The target is CowN, an N(2)-fixation sustaining protein from Dechloromonas aromatica: MPQDCACRKTDRYVSFQDIDCTGNARRLMEHLDRQLSIPGRSTAFWEYFAKKRAGSAAAKPDDLFLIHSNINQFREFFEQWNDSDALSLLLQIEEECC

The starting binder is an antibody Fv: VH: EVQLVESGGGLVQPGRSLRLSCTASGFNVSDGFMDWVRQAPGKGLEWVAEILELPNIHHTEYAESVKGRFTISRDDSKSIVYLQMNSLRTEDTALYYCTRFHSRFTVSGASYYMDVWGKGTTVTVSS VL: DIQMTQSPSSVSASVGDRVTITCRASQSVEEFLNWYQQKPGKAPKLLIYKASTLASGVPSRFSGSGSGTDFTLTISSLQPEDFASYFCQQTLSDVRTFGGGTKVEME

Predicted structure:
């Protein structure tokens, strides 16, 4: 019988932009916040990161930019604390959101 | 007990230099941001400088009024933060506080505040 | 730099009075606004951070509100120990500007 997954993919009014990169970046930040709220998990790097995320008077960097700029720190942190859901989301962001 | 103690203030002439020290106890100055804030006699608070250093990050910031003249630095082994003040002017006369700038990550962003303050050390620049 | 304008510069009040202090930023600081109390001869003490969150050990008669550019500190019923100067501070930018201060003094 036909492979209908390809038909769904060729639906012409379904946007190629069904990936919610901004939303996924926000969700990753929620994982980070939950981990950092546990005593002993924040470090000087995450203090610095929090300051960067708040931004400056002229500009505030978006979450996706911050994630890509610090991808290794995110990966190492979520690995350290065994947050497999965050690691899966980070991989998804890395692959789908440039 | 978490504590900050400033020292090195005094009376100096304009154009001279002075170095302030801030000794931390109960925490390590390398754990986060450290700041200097000053208060001229009878005036409000003015932020002066901030430092955070990590192996790959060298963050220092200065108020425009002191940029190029003041240098913030630290010695992690002694848990001391320094403020080197060169080319001092009469408008630099103030009580200088050392403070810990704490940041806290939250769901909607972050929050920042100065949670530990020293008693201050007085700098008087007068001819 | 983001300018912080406090008003009033001073207020005369009696024990039991409700005191309101305002702080206005020259541009939006979102919720990154702190309030500090300073008594004569003492270092400032944190009262409120992120516009409305009370610091540990701060009495509930203190409250903060606002976001963006306009912020308020309220003391619902002034106590003798509340006669002091109060400062707002924005922390959105790397240049951590303070307001000019408000002195609360006995009438």
């Amino acid at each position: 019988m036909p492979q209908d997954c390809a038909c769904r993919k060729t639906d012409r009014y379904v946007s190629f932009q069904d990936i919610d990169c901004t939303g996924n970046a926000r969700r990753l930040m929620e994982h980070l916040d939950r981990q950092l709220s546990i005593p002993g998990r924040s470090t000087a790097f995450w203090e610095y990161f929090a300051k960067k995320r708040a931004g400056s008077a002229a500009a505030k960097p978006d979450d996706l930019f911050l994630i890509h700029s610090n991808i290794n720190q995110f990966r190492e942190f979520f690995e350290q604390w065994n947050d497999s859901d965050a690691l899966s989301l980070l991989l998804q962001i890395e692959e789908e959101c440039c | 007990e978490v504590q900050l103690v400033e020292s090195g203030g005094g009376l100096v002439q304009p154009g001279r230099s002075l170095r302030l020290s801030c000794t931390a106890s109960g925490f390590n100055v390398s754990d986060g941001f450290m700041d200097w804030v000053r208060q001229a006699p009878g005036k409000g608070l003015e932020w002066v400088a901030e430092i955070l250093e990590l192996p790959n990050i060298h963050h220092t910031e200065y108020a425009e009024s002191v940029k190029g003249r003041f240098t913030i630095s630290r010695d992690d082994s002694k848990s001391i933060v320094y403020l080197q003040m060169n080319s001092l002017r009469t408008e630099d006369t103030a009580l200088y506080y050392c403070t810990r700038f704490h940041s806290r990550f939250t769901v909607s962003g972050a929050s920042y505040y100065m949670d530990v303050w020293g008693k201050g050390t007085t700098v008087t620049v007068s001819s | 730099d983001i300018q912080m304008t406090q008003s009033p510069s001073s207020v005369s009040a009696s024990v039991g009075d409700r005191v309101t202090i305002t702080c206005r930023a020259s541009q939006s600081v979102e919720e990154f606004l702190n309030w500090y109390q300073q008594k004569p001869g003492k270092a400032p003490k944190l009262l409120i951070y992120k516009a409305s969150t009370l610091a540990s050990g701060v009495p509930s008669r203190f409250s903060g509100s606002g976001s963006g550019t306009d912020f308020t500190l309220t003391i619902s019923s002034l106590q003798p120990e509340d006669f002091a100067s109060y400062f707002c501070q924005q922390t959105l930018s790397d240049v951590r500007t303070f307001g000019g201060g408000t002195k609360v003094e006995m009438e």

The site is largely helical. It includes target residues from R26 to S37 and from A44 to A54, along with loop residues T43, G55, S56, A57 and K60. Numbering runs sequentially along each chain and follows no antibody convention. Every structure and outcome here is computed, and nothing is measured. Each variant is compared with the reference, the best design so far, which at first is the starting Fv.

The first variant carries heavy-chain G109E in CDR-H3. The starting Fv cannot be placed reliably on CowN, so the contacts of G109 are unknown. The modelled interface stays just as poor, and the reference stands. The placement remains uncertain with glutamate, leaving no contacts to interpret.

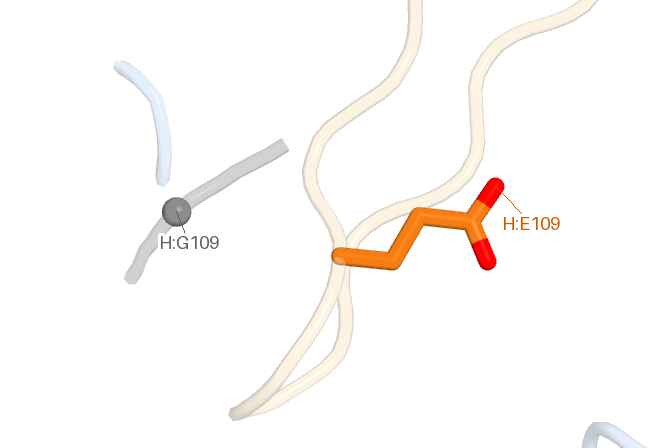
Heavy-chain G109E is shown with the old binder laid onto the new placement, the old side chain gray and the new one orange; target residues, blue in close-ups, are too distant to appear. Here and below, any dashes link polar atoms that lie close in one sampled model; the text goes by what most predictions agree on, which may be fewer bonds.

Heavy-chain G109T gives the same position a small, neutral, branched side chain. Predicted binding is as poor as before, and glycine stays. Neither a charged nor a neutral polar side chain here settles the Fv on the target.

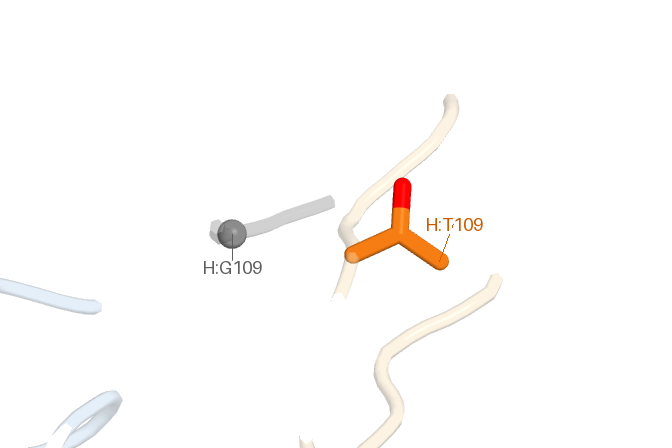
Heavy-chain G109T is shown with the old binder overlaid on the new placement and no target residue near enough to draw.

Heavy-chain S103V, also in CDR-H3, replaces a serine whose partners are likewise unknown. The modelled interface improves greatly, and this variant becomes the reference. The Fv now has a credible placement, with valine against target E47. Valine may cover the nonpolar stem of that glutamate better than serine, or its branching may steady the loop, but there is no reliable earlier structure to compare.

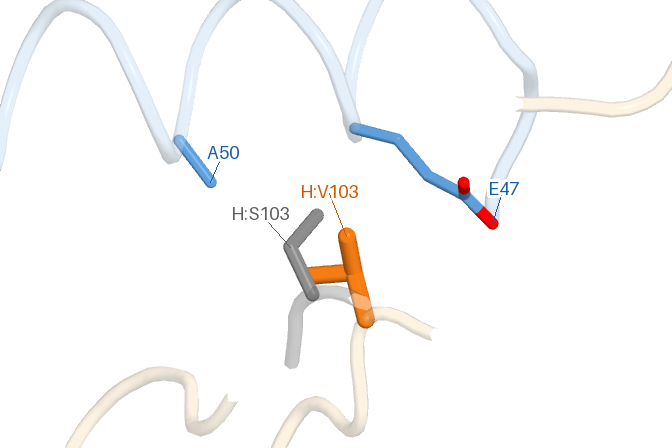
Heavy-chain S103V is shown with target E47 and A50.

Two positions along, heavy-chain F105V shrinks a residue that lies against target L36, S42, W46, E47 and A50. This variant is predicted to bind far worse and is set aside. Valine reaches only target D33 and L36, while elsewhere heavy-chain H59 leaves target Y48. The short side chain probably cannot fill the space that the ring occupies.

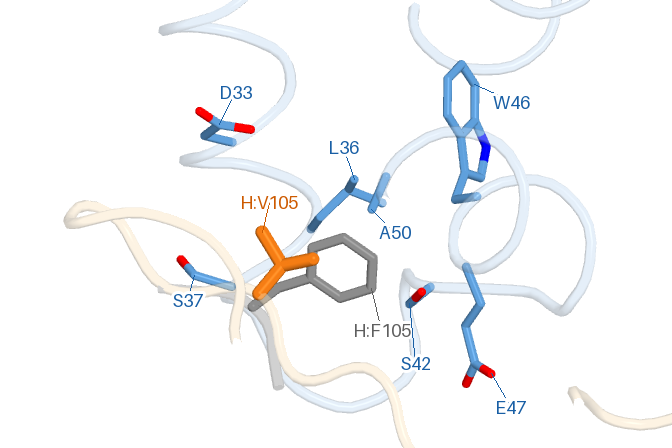
Heavy-chain F105V is shown among target residues including D33, L36, W46 and A50.

Heavy-chain Y112F removes the hydroxyl from a CDR-H3 tyrosine that touches target A50 and K51 and hydrogen-bonds to the A50 backbone. The modelled interface improves, and the swap joins S103V in the reference. Phenylalanine keeps both neighbours and adds target A54, while light-chain R96 comes against target K51. The lost hydrogen bond may not have repaid the cost of taking a hydroxyl out of water.

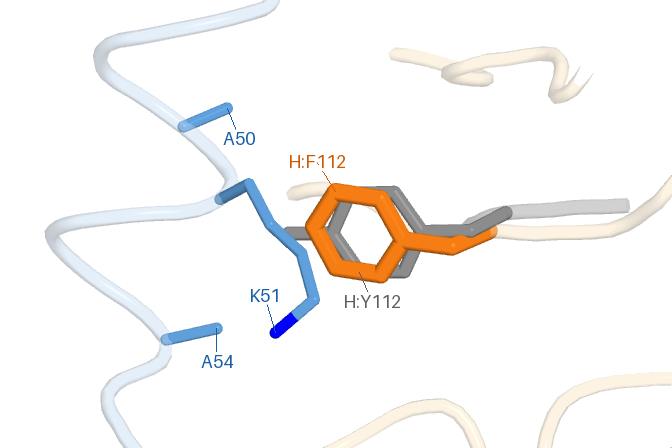
Heavy-chain Y112F is shown with target A50, K51 and A54.

In CDR-L3, light-chain T91Y enlarges a residue whose backbone hydrogen-bonds to target K51. Predicted binding is about the same, so threonine stays. Tyrosine finds no lasting partner on the target, and light-chain L92 also loses its bond to K51. That lysine instead forms a salt bridge with light-chain D94, which may offset the losses.

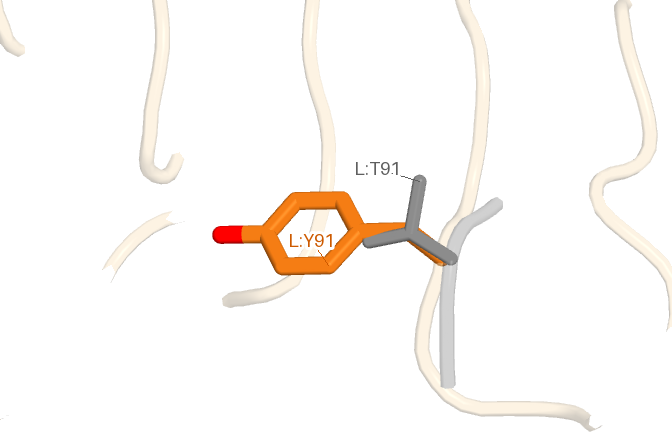
Light-chain T91Y is shown with no target residue close enough to draw.

Light-chain R96Y replaces a CDR-L3 arginine that rests against target K51, positive charge beside positive charge. The modelled interface holds level, and the reference is unchanged. Tyrosine touches and hydrogen-bonds to the lysine, which also gains a salt bridge with heavy-chain E50. However, the backbones of light-chain T91 and L92 release it, plausibly cancelling the benefit of removing the repulsion.

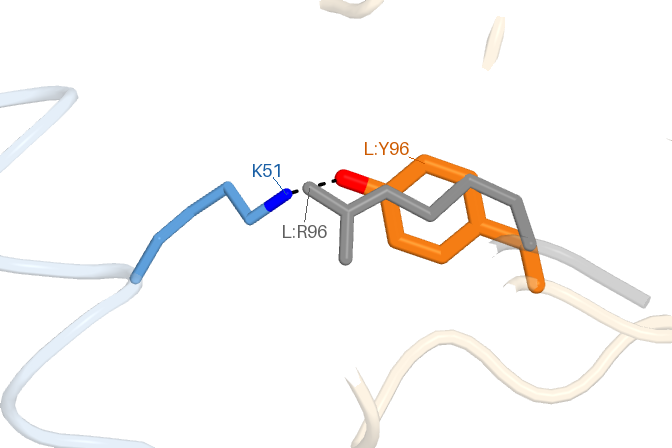
Light-chain R96Y is shown beside target K51.

In CDR-H2, heavy-chain I57W puts a bulky ring where isoleucine meets target F45 and Y48. The modelled interface deteriorates, so isoleucine is retained. Tryptophan touches the same aromatic residues, and light-chain I2 slips off target A57. The contacts explain little, though the extra bulk may nudge the Fv out of position.

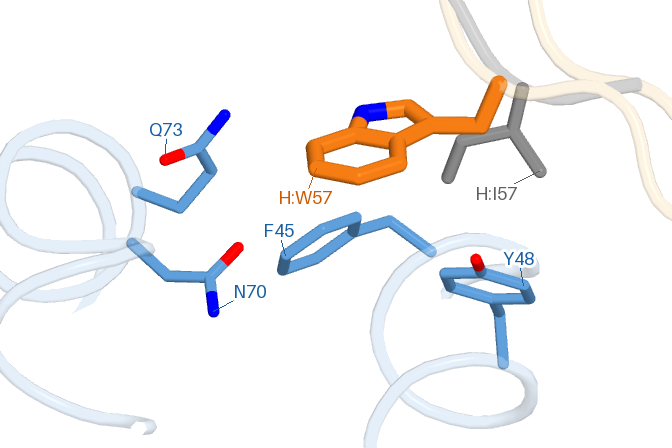
Heavy-chain I57W is shown with target F45, Y48, N70 and Q73.

Light-chain E30D shortens a CDR-L1 glutamate that forms a salt bridge with target K60. Predicted binding hardly moves, and the swap is not kept. Aspartate loses the bridge and only grazes target A57, while nearby light-chain contacts reshuffle. The bridge seems to contribute little, as is common for charge pairs exposed to water.

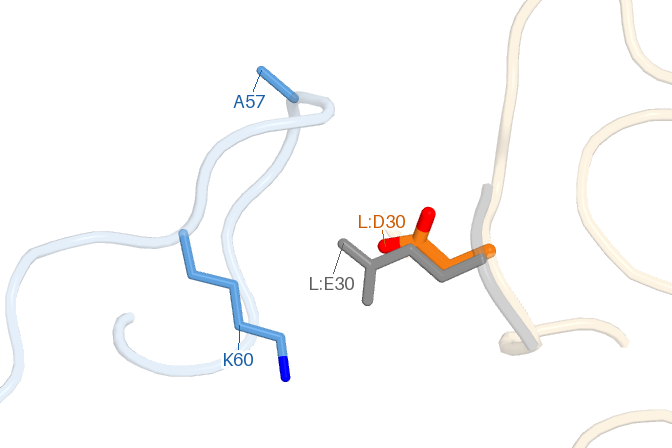
Light-chain E30D is shown with target A57 and K60.

Heavy-chain G32S adds a side chain to a CDR-H1 glycine that brushes target A44 and E47. The variant is predicted to bind worse and is dropped. Serine keeps only a faint contact with E47. Target K51 gains a salt bridge with heavy-chain E50 but loses its bonds to light-chain T91 and L92. R96Y makes that trade without penalty, so the cause may instead be local, perhaps a loop shape that suits glycine.

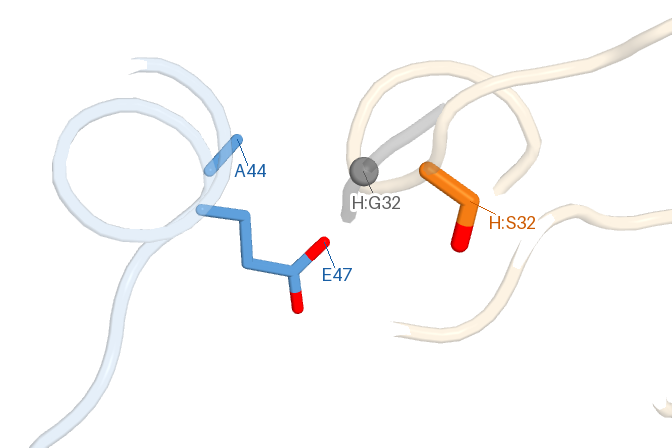
Heavy-chain G32S is shown with target A44 and E47.

Back in CDR-H3, heavy-chain T106S trims a methyl group from a threonine that skims target D33 and S37. The modelled interface is essentially unchanged, and the reference stands. Serine makes the same light contacts, suggesting that the methyl does little.

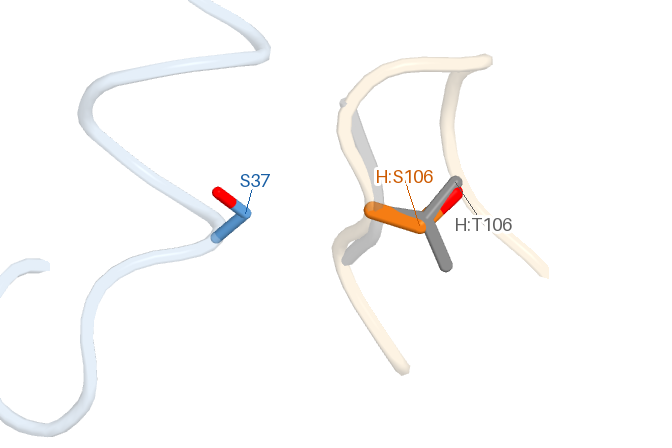
Heavy-chain T106S is shown near target S37.

Light-chain S93Y places a ring in CDR-L3, where serine lightly touches target K51 and S56. Predicted binding stays about level, so serine remains. Tyrosine lies against target A57 and A58, but light-chain I2 and Q27 lose their hold on A57. The new packing appears to replace existing contacts with no net benefit.

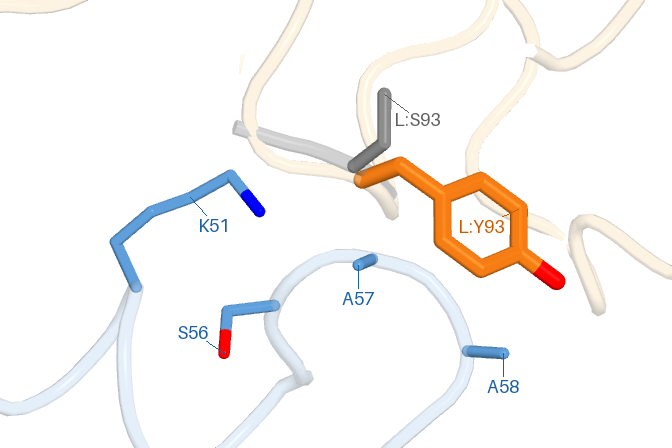
Light-chain S93Y is shown with target K51, S56, A57 and A58.

Heavy-chain T106L puts a larger, nonpolar residue in place of the threonine near target D33 and S37. The variant is predicted to bind about as well as the reference and is not carried forward. The Fv shifts, and the leucine backbone hydrogen-bonds to target R53. Heavy-chain D31 and V103 gain contacts, while heavy-chain I57 leaves target F45 and heavy-chain H59 leaves target Y48. With threonine, serine and leucine faring alike, this side chain probably matters little.

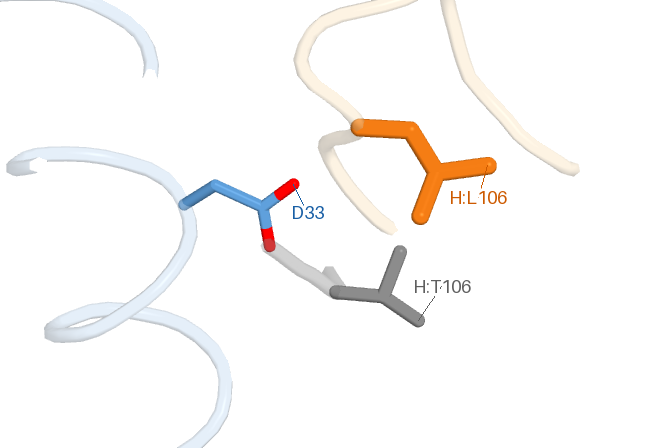
Heavy-chain T106L is shown near target D33, with the old binder overlaid on the new placement.

Heavy-chain D31Q removes a charge from CDR-H1, where aspartate sits at the fringe of target T43, A44 and E47. The modelled interface neither improves nor deteriorates appreciably, and aspartate stays. Glutamine has the same marginal contacts, so any repulsion between the aspartate and target E47 is likely small.

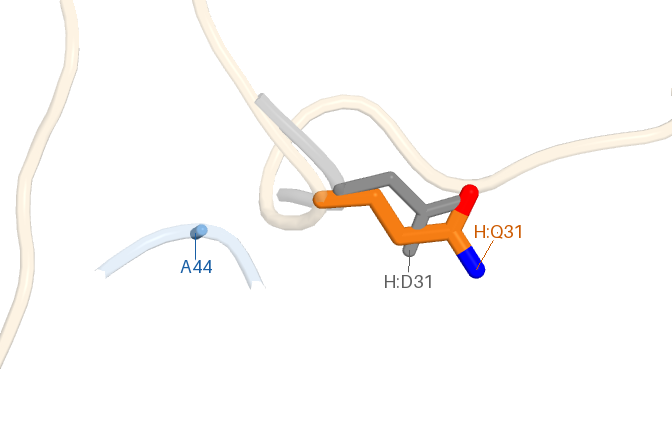
Heavy-chain D31Q is shown beside target A44.

Heavy-chain F112Q exchanges the ring lying on target A50, K51 and A54 for a flexible amide. The modelled interface improves slightly, making this the reference. Glutamine touches only target K51, but other contacts rearrange. Heavy-chain V103 gains target A50 and hydrogen-bonds through its backbone to target E47, and the backbones of heavy-chain D31 and target A44 pair up. Some packing on target S42, F45 and Y48 is lost. A ring is evidently not required, and the progression from tyrosine to phenylalanine to glutamine may reflect more room for CDR-H3 to settle. T106L brings similar rearrangements without a gain, so that reading is tentative.

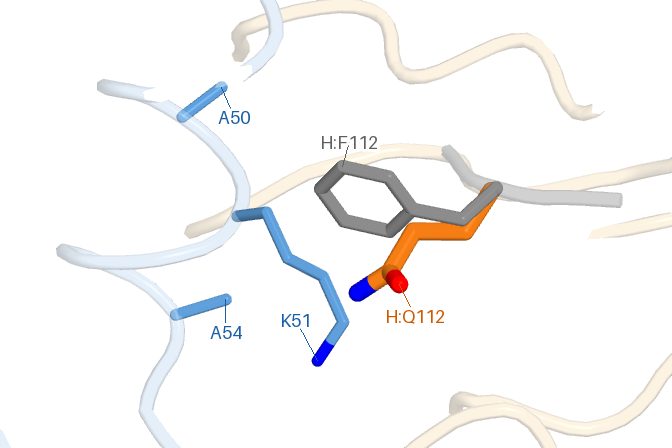
Heavy-chain F112Q is shown with target A50, K51 and A54.

Heavy-chain F105Y adds a hydroxyl to a ring that now nestles among target M29, L32, D33, L36, F49, A50 and R53. The variant is predicted to bind worse, and phenylalanine stays. Tyrosine touches target L36, W46 and A50 and hydrogen-bonds to the backbones of W46 and A50, while heavy-chain D31 and V103 lose their backbone bonds. The hydroxyl probably suits the largely nonpolar pocket poorly and draws the ring toward polar partners.

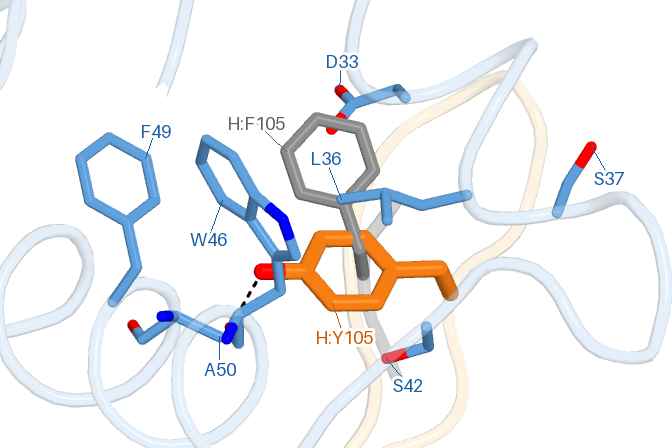
Heavy-chain F105Y is shown among target residues including L36, W46, F49 and A50, with the old binder overlaid on the new placement.

The best design overall carries heavy-chain S103V and Y112Q, the latter reached by way of phenylalanine. It is predicted to bind far better than the start, and its interface is modelled with confidence.

Its sequence is: VH: EVQLVESGGGLVQPGRSLRLSCTASGFNVSDGFMDWVRQAPGKGLEWVAEILELPNIHHTEYAESVKGRFTISRDDSKSIVYLQMNSLRTEDTALYYCTRFHVRFTVSGASQYMDVWGKGTTVTVSS VL: DIQMTQSPSSVSASVGDRVTITCRASQSVEEFLNWYQQKPGKAPKLLIYKASTLASGVPSRFSGSGSGTDFTLTISSLQPEDFASYFCQQTLSDVRTFGGGTKVEME

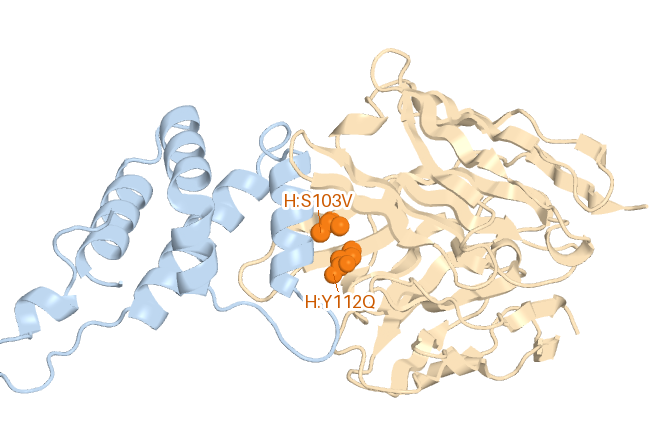
The whole final complex is shown with CowN pale blue, the Fv pale orange and the changed side chains, heavy-chain V103 and Q112, as orange spheres.

Against this face of CowN, the predictions favor a binder anchored by CDR-H3. Heavy-chain position 103 does far better with valine than serine, lying against target E47, A50 and K51. Heavy-chain 105 prefers phenylalanine, large and nonpolar, in the pocket lined by target M29, L32, L36 and F49. At heavy-chain 112, glutamine has a slight edge over phenylalanine, which in turn beats tyrosine. Around this core, heavy-chain F33, L52, L54 and I57 cover the patch at target F45 and Y48, and light-chain L92 and D94 offer polar partners to target K51.

The predictions argue against shrinking heavy-chain F105 or giving it a hydroxyl, enlarging heavy-chain I57 to tryptophan, and replacing heavy-chain G32 with serine. The swaps tried in the light chain and at heavy-chain 31 and 106 make little difference. Overall, they favor preserving the nonpolar fit along the target helices over adding hydrogen bonds or salt bridges that displace existing contacts.